Target, a LysR substrate-binding domain-containing protein from Betaproteobacteria: MPETHVAWTLCETRSVLVASPDYLQRRGAPADPQALAGHDCLGYRRAGGVLSWRFEPAGGGAQVSVPTRGCFAANNSEALREAAIGGLGLAVLSDFTAQRALLDGLLVPVLPDWRPVGLFGDSLCAIRPYSPTVPKAVQVFVAWLREALKEGFPLPR

Starting minibinder, 64 residues: MIYIEITNDQELYLIFEDGDVVPFGSFYLDEDGKVRLEEAEEIPEDVSSQNVSLIRSIFAALEN

Predicted starting complex, target first:
Amino acid sequence: MPETHVAWTLCETRSVLVASPDYLQRRGAPADPQALAGHDCLGYRRAGGVLSWRFEPAGGGAQVSVPTRGCFAANNSEALREAAIGGLGLAVLSDFTAQRALLDGLLVPVLPDWRPVGLFGDSLCAIRPYSPTVPKAVQVFVAWLREALKEGFPLPR
Amino acid sequence: MIYIEITNDQELYLIFEDGDVVPFGSFYLDEDGKVRLEEAEEIPEDVSSQNVSLIRSIFAALEN
């Protein structure tokens, strides 16, 4: 099937490792990704396996992969966020999932010099069918959407 | 990568890299030419909470 769509990148999205302040008071903040082996890592349910989280240094460099361990698993990001707020462990969340909790101080970033990678997509795009005549309402909406999302989902700090 | 598809019929869909397509609403221009969004009447039960969070965040950003 030929590609018959027009696309625009709206914004970048990124993942963040988070935990509640209460969890970190009890367990300490990890200093590097290898320290995650001693923490409760809240993950998506997956069949039969040890799951790994992948990180890259914020300034660039070699990625690291850390096996995760934890007693909690869920099939949705909001359940992971709520478990992290409840102090059950560390979670990797997309910026748009974590933004409000971070702004409200219910969660804080963990390993801020490291970026989680490989679990979620890294951008949000708009697409529409190609057409030689684009309806005016669609043109107005695309321009408005691009402006509304041009800064993405900024996180505090 | 997550895609927001905008159809010529002014419907909005989320498309994931594996090809799943999820309706999440529609838009119209009001009498003053301002964009208005309407959420889907029902978000299907199989829509992941990450997608629900994205939908809600898009609406919040657009209501500024």
């Amino acid at each position: 099937m030929p590609e018959t769509h027009v696309a625009w990148t709206l914004c970048e999205t990124r993942s963040v490792l988070v935990a509640s302040p209460d969890y970190l008071q009890r367990r300490g903040a990890p200093a590097d990704p290898q320290a995650l082996a001693g923490h409760d890592c809240l993950g998506y349910r997956r069949a039969g396996g040890v799951l790994s989280w992948r990180f890259e240094p914020a300034g660039g460099g070699a990625q690291v992969s850390v096996p995760t361990r934890g007693c909690f698993a869920a099939n949705n990001s909001e359940a992971l966020r709520e478990a992290a707020i409840g102090g059950l462990g560390l979670a990797v969340l997309s910026d748009f999932t974590a933004q409000r909790a971070l702004l409200d101080g219910l969660l804080v970033p963990v390993l801020p010099d490291w970026r989680p990678v490989g679990l979620f997509g890294d951008s949000l795009c708009a697409i529409r069918p190609y057409s030689p005549t684009v309806p005016k309402a669609v043109q107005v909406f695309v321009a408005w959407l691009r402006e509304a999302l041009k800064e993405g989902f900024p996180l505090p700090r | 990568m997550i895609y927001i598809e905008i159809t010529n019929d002014q419907e909005l869909y989320l498309i994931f890299e594996d090809g799943d397509v999820v309706p999440f609403g529609s838009f119209y221009l009001d009498e003053d030419g301002k964009v208005r969004l309407e959420e889907a009447e029902e978000i299907p039960e199989d829509v992941s909470s990450q997608n629900v969070s994205l939908i809600r965040s898009i609406f919040a950003a657009l209501e500024n």

The site spanned three neighboring parts of the target. The binder's first strand paired with target S123 to I127 through backbone hydrogen bonds, and its other strands covered a target helix carrying A137, V138, F141 and W144. The binder's helix lay across polar target residues N76 to E78 and aromatic F96 and F120. All structures and outcomes here were computed, and none was confirmed by experiment. Each variant was compared with the parent sequence, the best design up to that point.

The first variant was S49→K/S57→V, both in the binder's helix. S49 had touched target N76 and hydrogen-bonded to the S77 backbone, while S57 had bonded to the target F96 backbone and touched F153. Computed binding was essentially unchanged, and the parent sequence stayed. Lysine only grazed the target and valine kept just the F153 contact, suggesting that neither hydrogen bond mattered much in this pose.

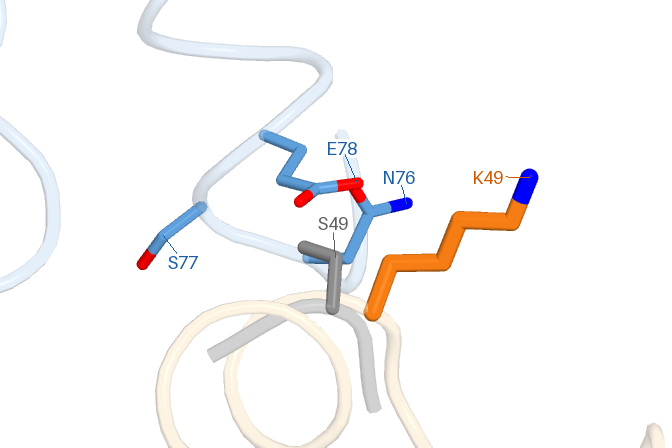
S49→K beside target N76, S77 and E78, with the old side chain gray, the new one orange and target residues blue. The close-ups each come from a single predicted structure, whose polar contacts are dashed; the text follows the consensus of the predictions, so the two can differ.

L29→F/R56→T changed a third-strand leucine resting on target A137 and V140, and a helix arginine that formed a salt bridge with target E78. The variant was about equal as a predicted binder and was not adopted. Phenylalanine met the same two residues, while threonine hardly reached E78. The salt bridge may have been worth little, as is common for exposed ion pairs.

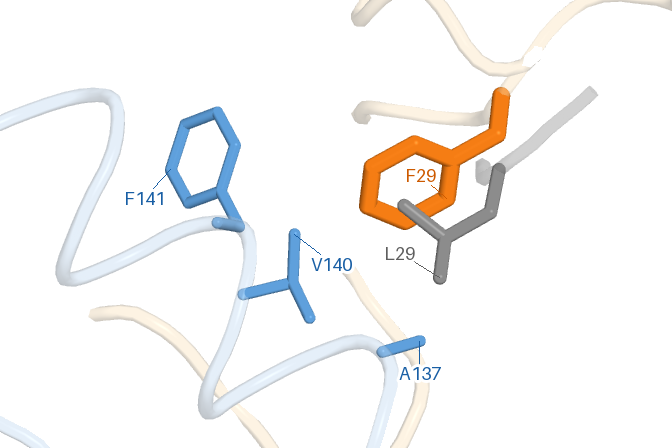
L29→F with target A137, V140 and F141.

In N8→D/F27→L, the loop asparagine had lain against target P135, and the third-strand phenylalanine against target A137, V138 and F141. Computed binding went down sharply. Aspartate gained a salt bridge with target R128, but leucine reached only F141 and W144, and binder I6 and L12 came off F141. Removing the broad ring plausibly disturbed the whole hydrophobic cluster, although the edits were not tested separately.

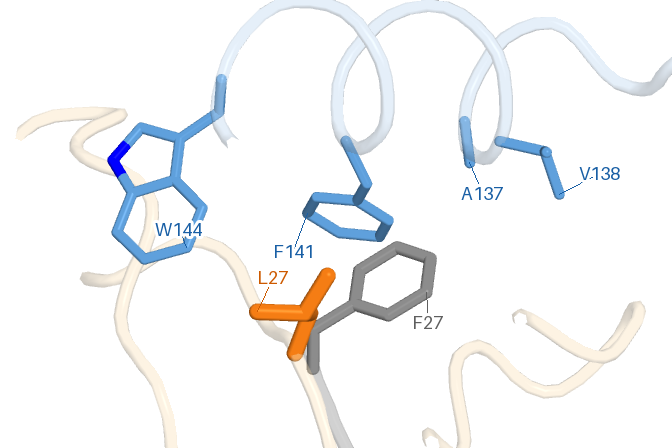
F27→L with target A137, V138, F141 and W144.

L37→Q/Q50→F altered a fourth-strand leucine on target F141 and W144, and a helix glutamine on target F96 and F120. This was a poorer predicted binder. The new glutamine retained only W144, and the new phenylalanine only F120. A polar amide may have suited the aromatic patch less than leucine did, and the ring at 50 added no new partner.

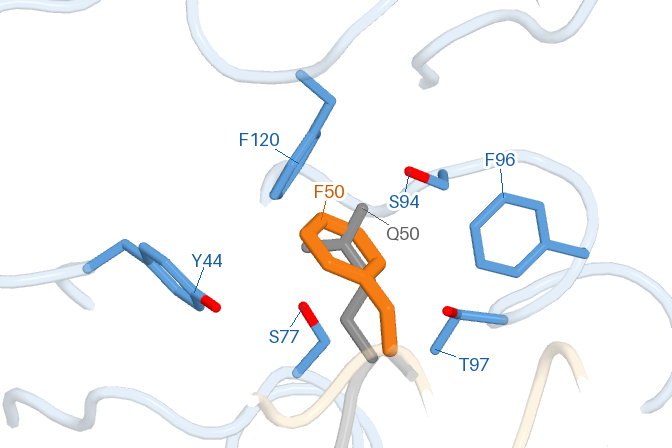
Q50→F with target Y44, S77, F96 and F120.

L12→E/F27→Y replaced two binder residues that shared target F141: L12 on the second strand, and F27, which also covered A137 and V138. The pair was computed to be strongly unfavorable. Glutamate scarcely touched F141, tyrosine lost V138, and binder L37 also left F141. Both edits brought polar groups to a nonpolar surface, where the cost of shedding water was probably not repaid.

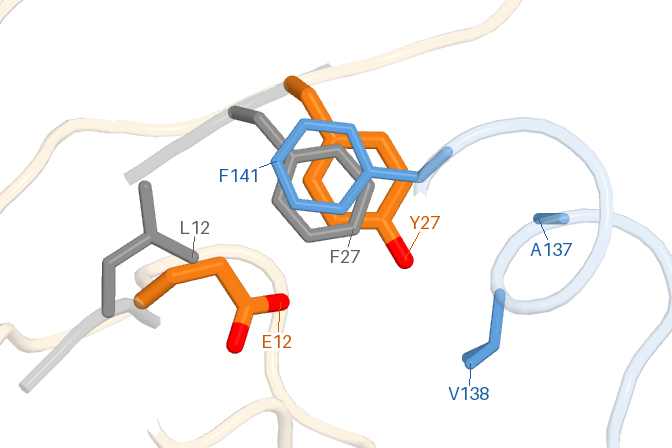
F27→Y and L12→E with target A137, V138 and F141.

L29→M/L62→A changed the leucine on target A137 and V140, along with one late in the binder's helix that touched target W144 and L145. Computed binding went down. Methionine preserved both contacts, whereas alanine kept W144 but lost L145. Since position 29 had appeared to tolerate phenylalanine, the shortened side chain at 62 was the likelier cause.

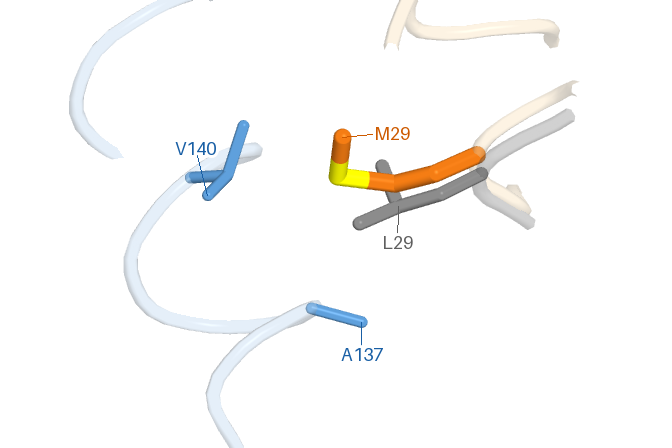
L29→M with target A137 and V140.

E5→G/L54→F involved a first-strand glutamate lying on target I127 and a helix leucine lying on target F96 and L124. The variant was a better predicted binder and became the parent sequence. Glycine made almost no contact, while phenylalanine sat against target F96 and F120, and binder Q50 gained hydrogen bonds to the side chain and backbone of target S77. Aromatic packing may have seated the helix better, though removing a charge beside I127 could also have helped.

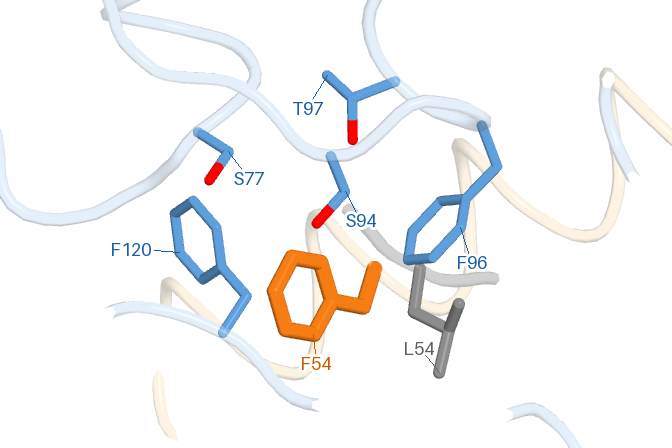
L54→F with target S77, F96 and F120, the old binder laid onto the new pose.

Y3→M/I4→L fell in the binder's pairing strand. Y3 had rested on target C125 and I127, while I4 had touched target L124 and L145 and made backbone bonds to C125 and I127. Computed binding went up, and this became the parent sequence for the variants that followed. Methionine kept tyrosine's partners, and leucine kept the backbone bonds and L145 while trading L124 for target L10. Binder L62 left L145. Leucine's different branching perhaps fitted better, but the contacts did not single out either edit.

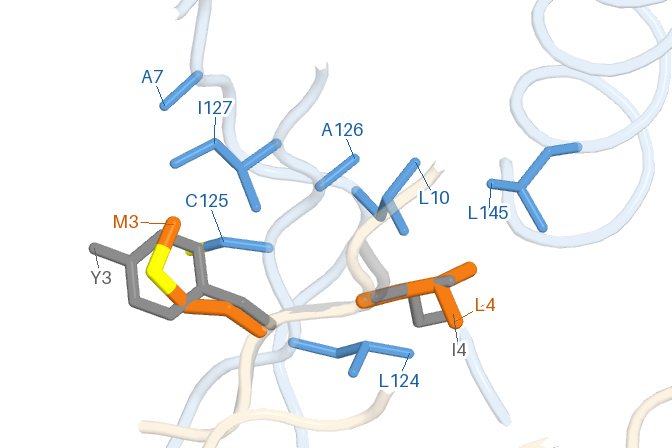
I4→L and Y3→M with target L10, L124, C125, I127 and L145.

Next came S57→N/N64→Y. In this parent sequence, S57 had hydrogen-bonded to target E78 and T97 and packed against F96 and T97, while the terminal N64 had only brushed target Q99 and R100. The result was a poorer predicted binder. Asparagine kept the packing without the hydrogen bonds, and binder S53 lost its bond to the target S77 backbone. Tyrosine reached target R100 and L103, which apparently did not make up for the weakened polar network.

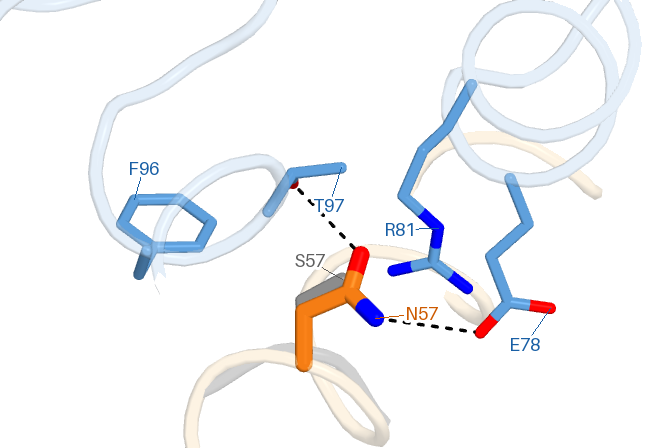
S57→N with target E78, R81, F96 and T97.

F27→M/S49→F exchanged the ring on target A137, V138 and F141, and a serine that by now hydrogen-bonded to target N75 and N76. Computed binding went down by a wide margin. Methionine touched only F141. The new phenylalanine lay on target Y44 and N75 without serine's bonds, and binder Q50 lost its bond to the target S77 backbone. Either the thinner hydrophobic cover or the polar losses could have been responsible.

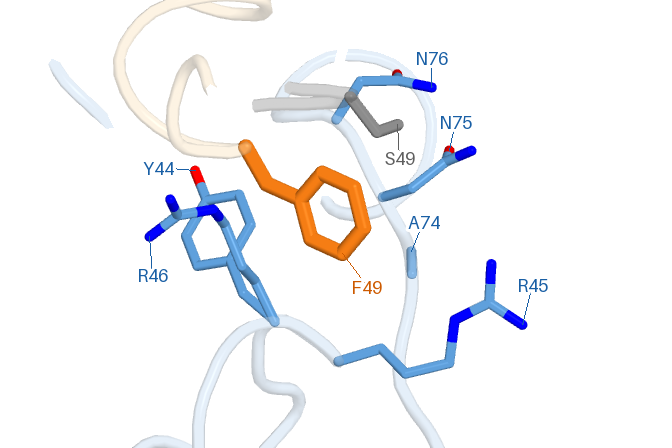
S49→F with target Y44, N75 and N76.

L12→I/S57→W changed the leucine on target F141 and the serine bonded to target E78 and T97. It was a much poorer predicted binder. Isoleucine still met F141. Tryptophan packed on target F96 and F153 and bonded to the F96 backbone, but serine's bonds disappeared, as did those from binder S49 to target N76 and from binder Q50 to the target S77 backbone. The bulky ring probably nudged the helix away from its polar partners.

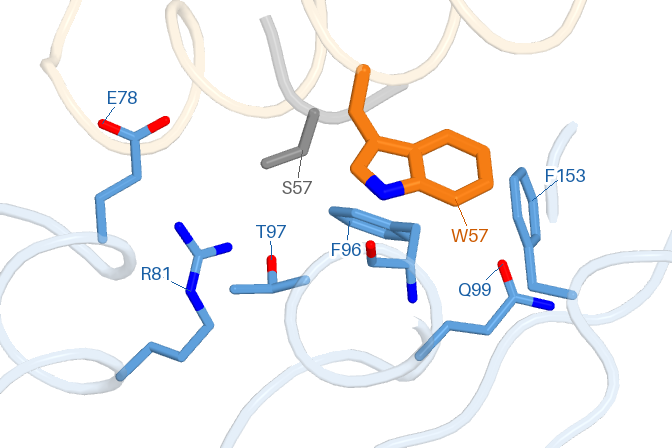
S57→W with target E78, F96, T97 and F153.

In M1→V/I58→Q, the binder's first residue had rested on target C125 and the helix isoleucine on target F96. The edits were computed to be highly unfavorable. Valine stayed on C125, but glutamine left F96 and barely reached target F153. The binder shifted, losing hydrogen bonds at S49 and Q50, which suggested that nonpolar packing at 58 had helped hold the helix in place.

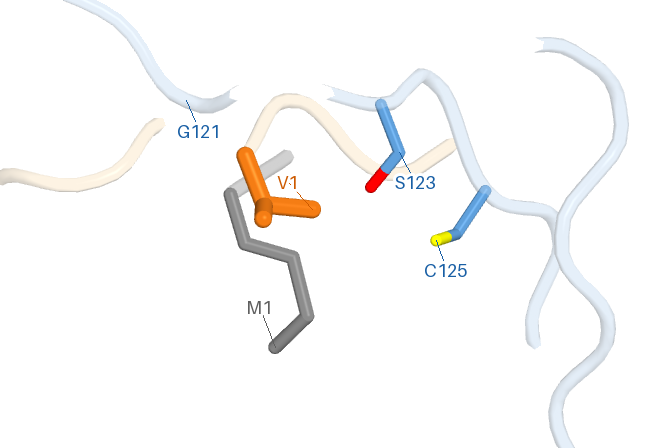
M1→V with target G121, S123 and C125.

F27→L/Q50→D revisited the ring on target A137, V138 and F141, together with the glutamine that now touched target Y44 and N76 and bonded to S77. Computed binding went down steeply. The pose moved, and leucine held only F141. Aspartate kept a bond to S77 but placed a negative charge near target E78, so repulsion may have compounded the lost packing.

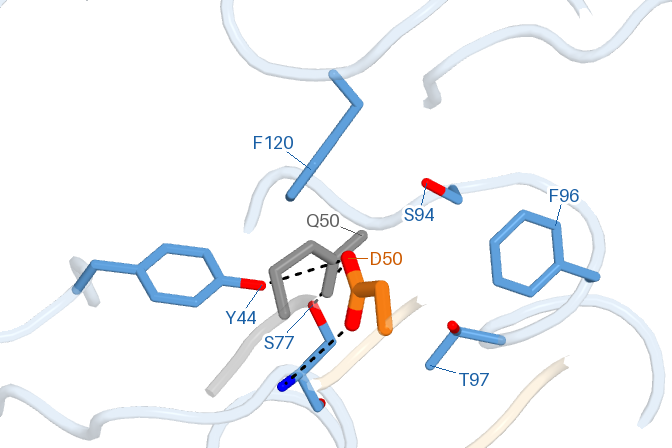
Q50→D with target Y44, S77 and F96, the old binder laid onto the new pose.

F27→T/S53→N changed the same ring and a helix serine that had touched target N76 and E78 and bonded to the backbone of S77 and E78. This variant was a far poorer predicted binder. Threonine reached F141 alone, while asparagine stayed on N76 but bonded to the target N75 backbone instead. Threonine was probably too small to cover the target helix, and asparagine may have been too long for serine's close fit.

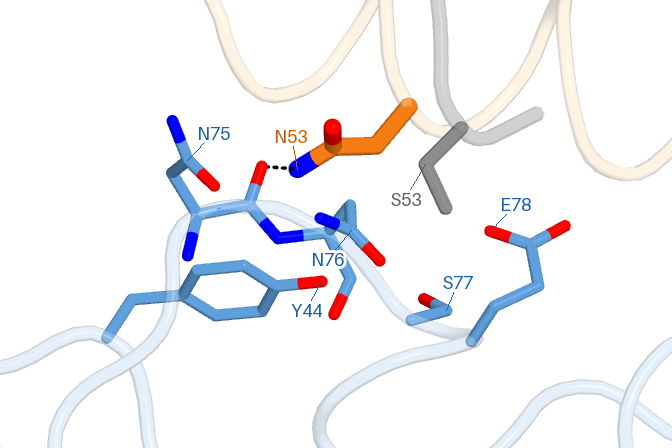
S53→N with target N75, N76, S77 and E78.

R56→Q/N64→F altered two residues at the margin of the interface in this parent sequence, R56 just touching target E78 and N64 just touching target Q99 and R100. The combination was computed to be very unfavorable. Glutamine still skimmed E78, and phenylalanine skimmed target W144. Binder S49 and Q50 lost their bonds to target N76 and the S77 backbone, but the edited residues' own contacts did not explain so large an effect.

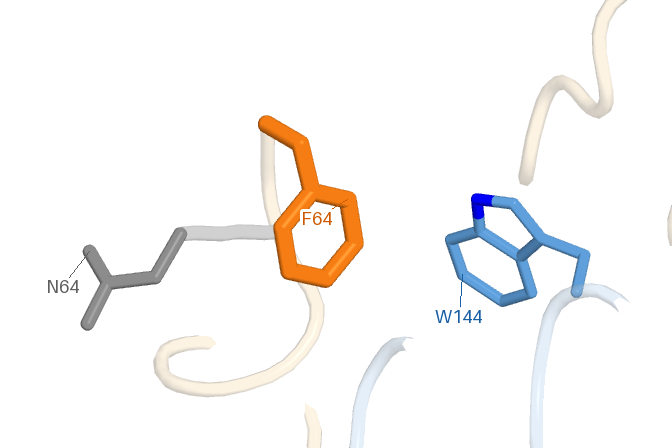
N64→F with target W144, the old binder laid onto the new pose.

L4→Q/R56→A replaced the strand leucine, which had packed on target L10 and L145 and made backbone bonds to C125 and I127, and the arginine at the fringe of target E78. Computed binding went down drastically. The complex could not be modelled with confidence, so no new contacts could be assigned. A polar side chain in the hydrophobic spot beside the strand pairing was the likelier cause, although alanine's part remained unknown.

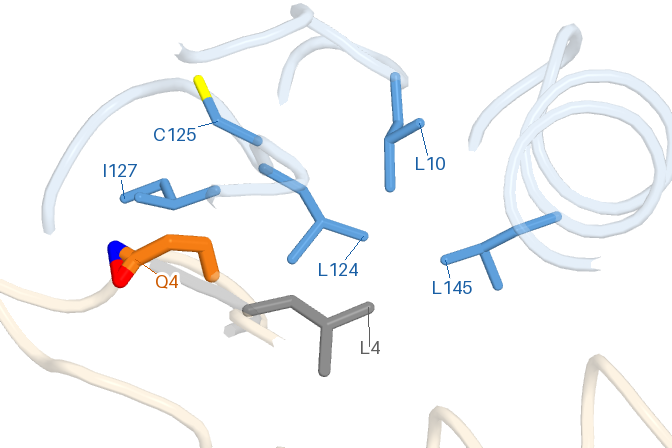
L4→Q with target L10, L124, C125, I127 and L145.

M1→S/N64→E changed the binder's two ends, where methionine had lain on target C125 and asparagine had lightly touched target Q99 and R100. The variant was a much poorer predicted binder. Serine made only faint contact with target S123 and C125, glutamate had no stable partner, and binder S49 and Q50 again lost hydrogen bonds. Reduced cover of C125 may have contributed, but the reason for the distant losses was unclear.

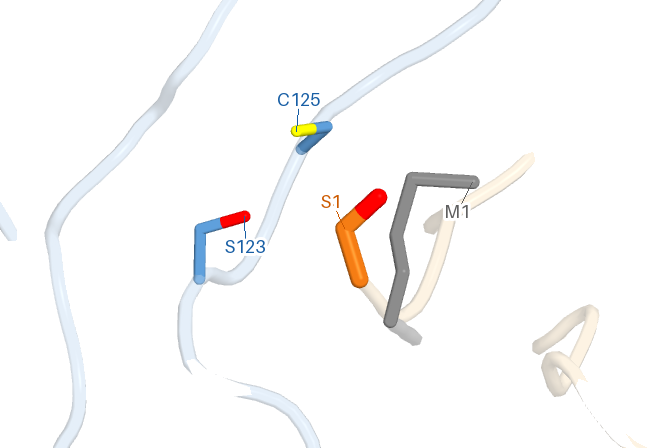
M1→S with target S123 and C125.

The best design overall carried Y3→M/I4→L/E5→G/L54→F. It was a far better predicted binder than the starting design, and its interface was modelled with confidence.

Final sequence: MIMLGITNDQELYLIFEDGDVVPFGSFYLDEDGKVRLEEAEEIPEDVSSQNVSFIRSIFAALEN

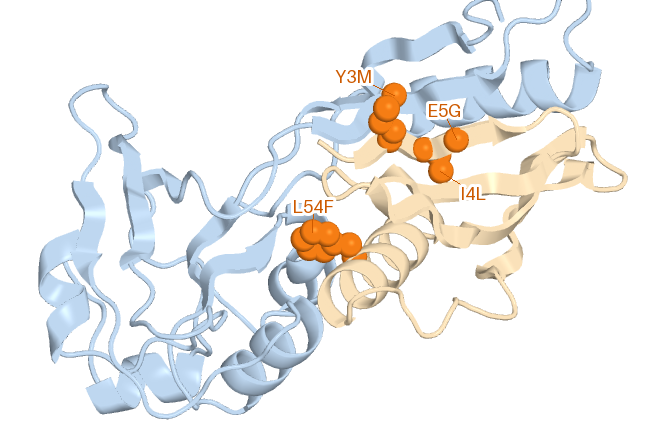
The final complex, with the target pale blue, the binder pale orange and the side chains that differ from the start as orange spheres.

Because edits came in pairs, preferences at single positions remained inferences. The predictions favored a binder strand paired with target S123 to I127 through positions 2, 4 and 6, with nonpolar side chains at 1 and 3 over target C125 and leucine at 4 against target L10 and L145. Over the target helix bearing F141 and W144, they favored phenylalanine at 27, supported by hydrophobic residues at 12, 35 and 37. Every variant that replaced F27 lost that position's contact with target V138 and was a much poorer predicted binder, whereas position 29 seemed more tolerant.

Along the binder's helix, the predictions favored phenylalanine at 54 against target F96 and F120, with sizeable nonpolar residues at 58 and 62. Serines at 49, 53 and 57 and glutamine at 50 supplied hydrogen bonds to target N75 through E78 and T97. They disfavored polar or charged groups on the hydrophobic patches, a negative charge near target E78 and, once that hydrogen-bond network had formed, bulkier residues in place of the serines.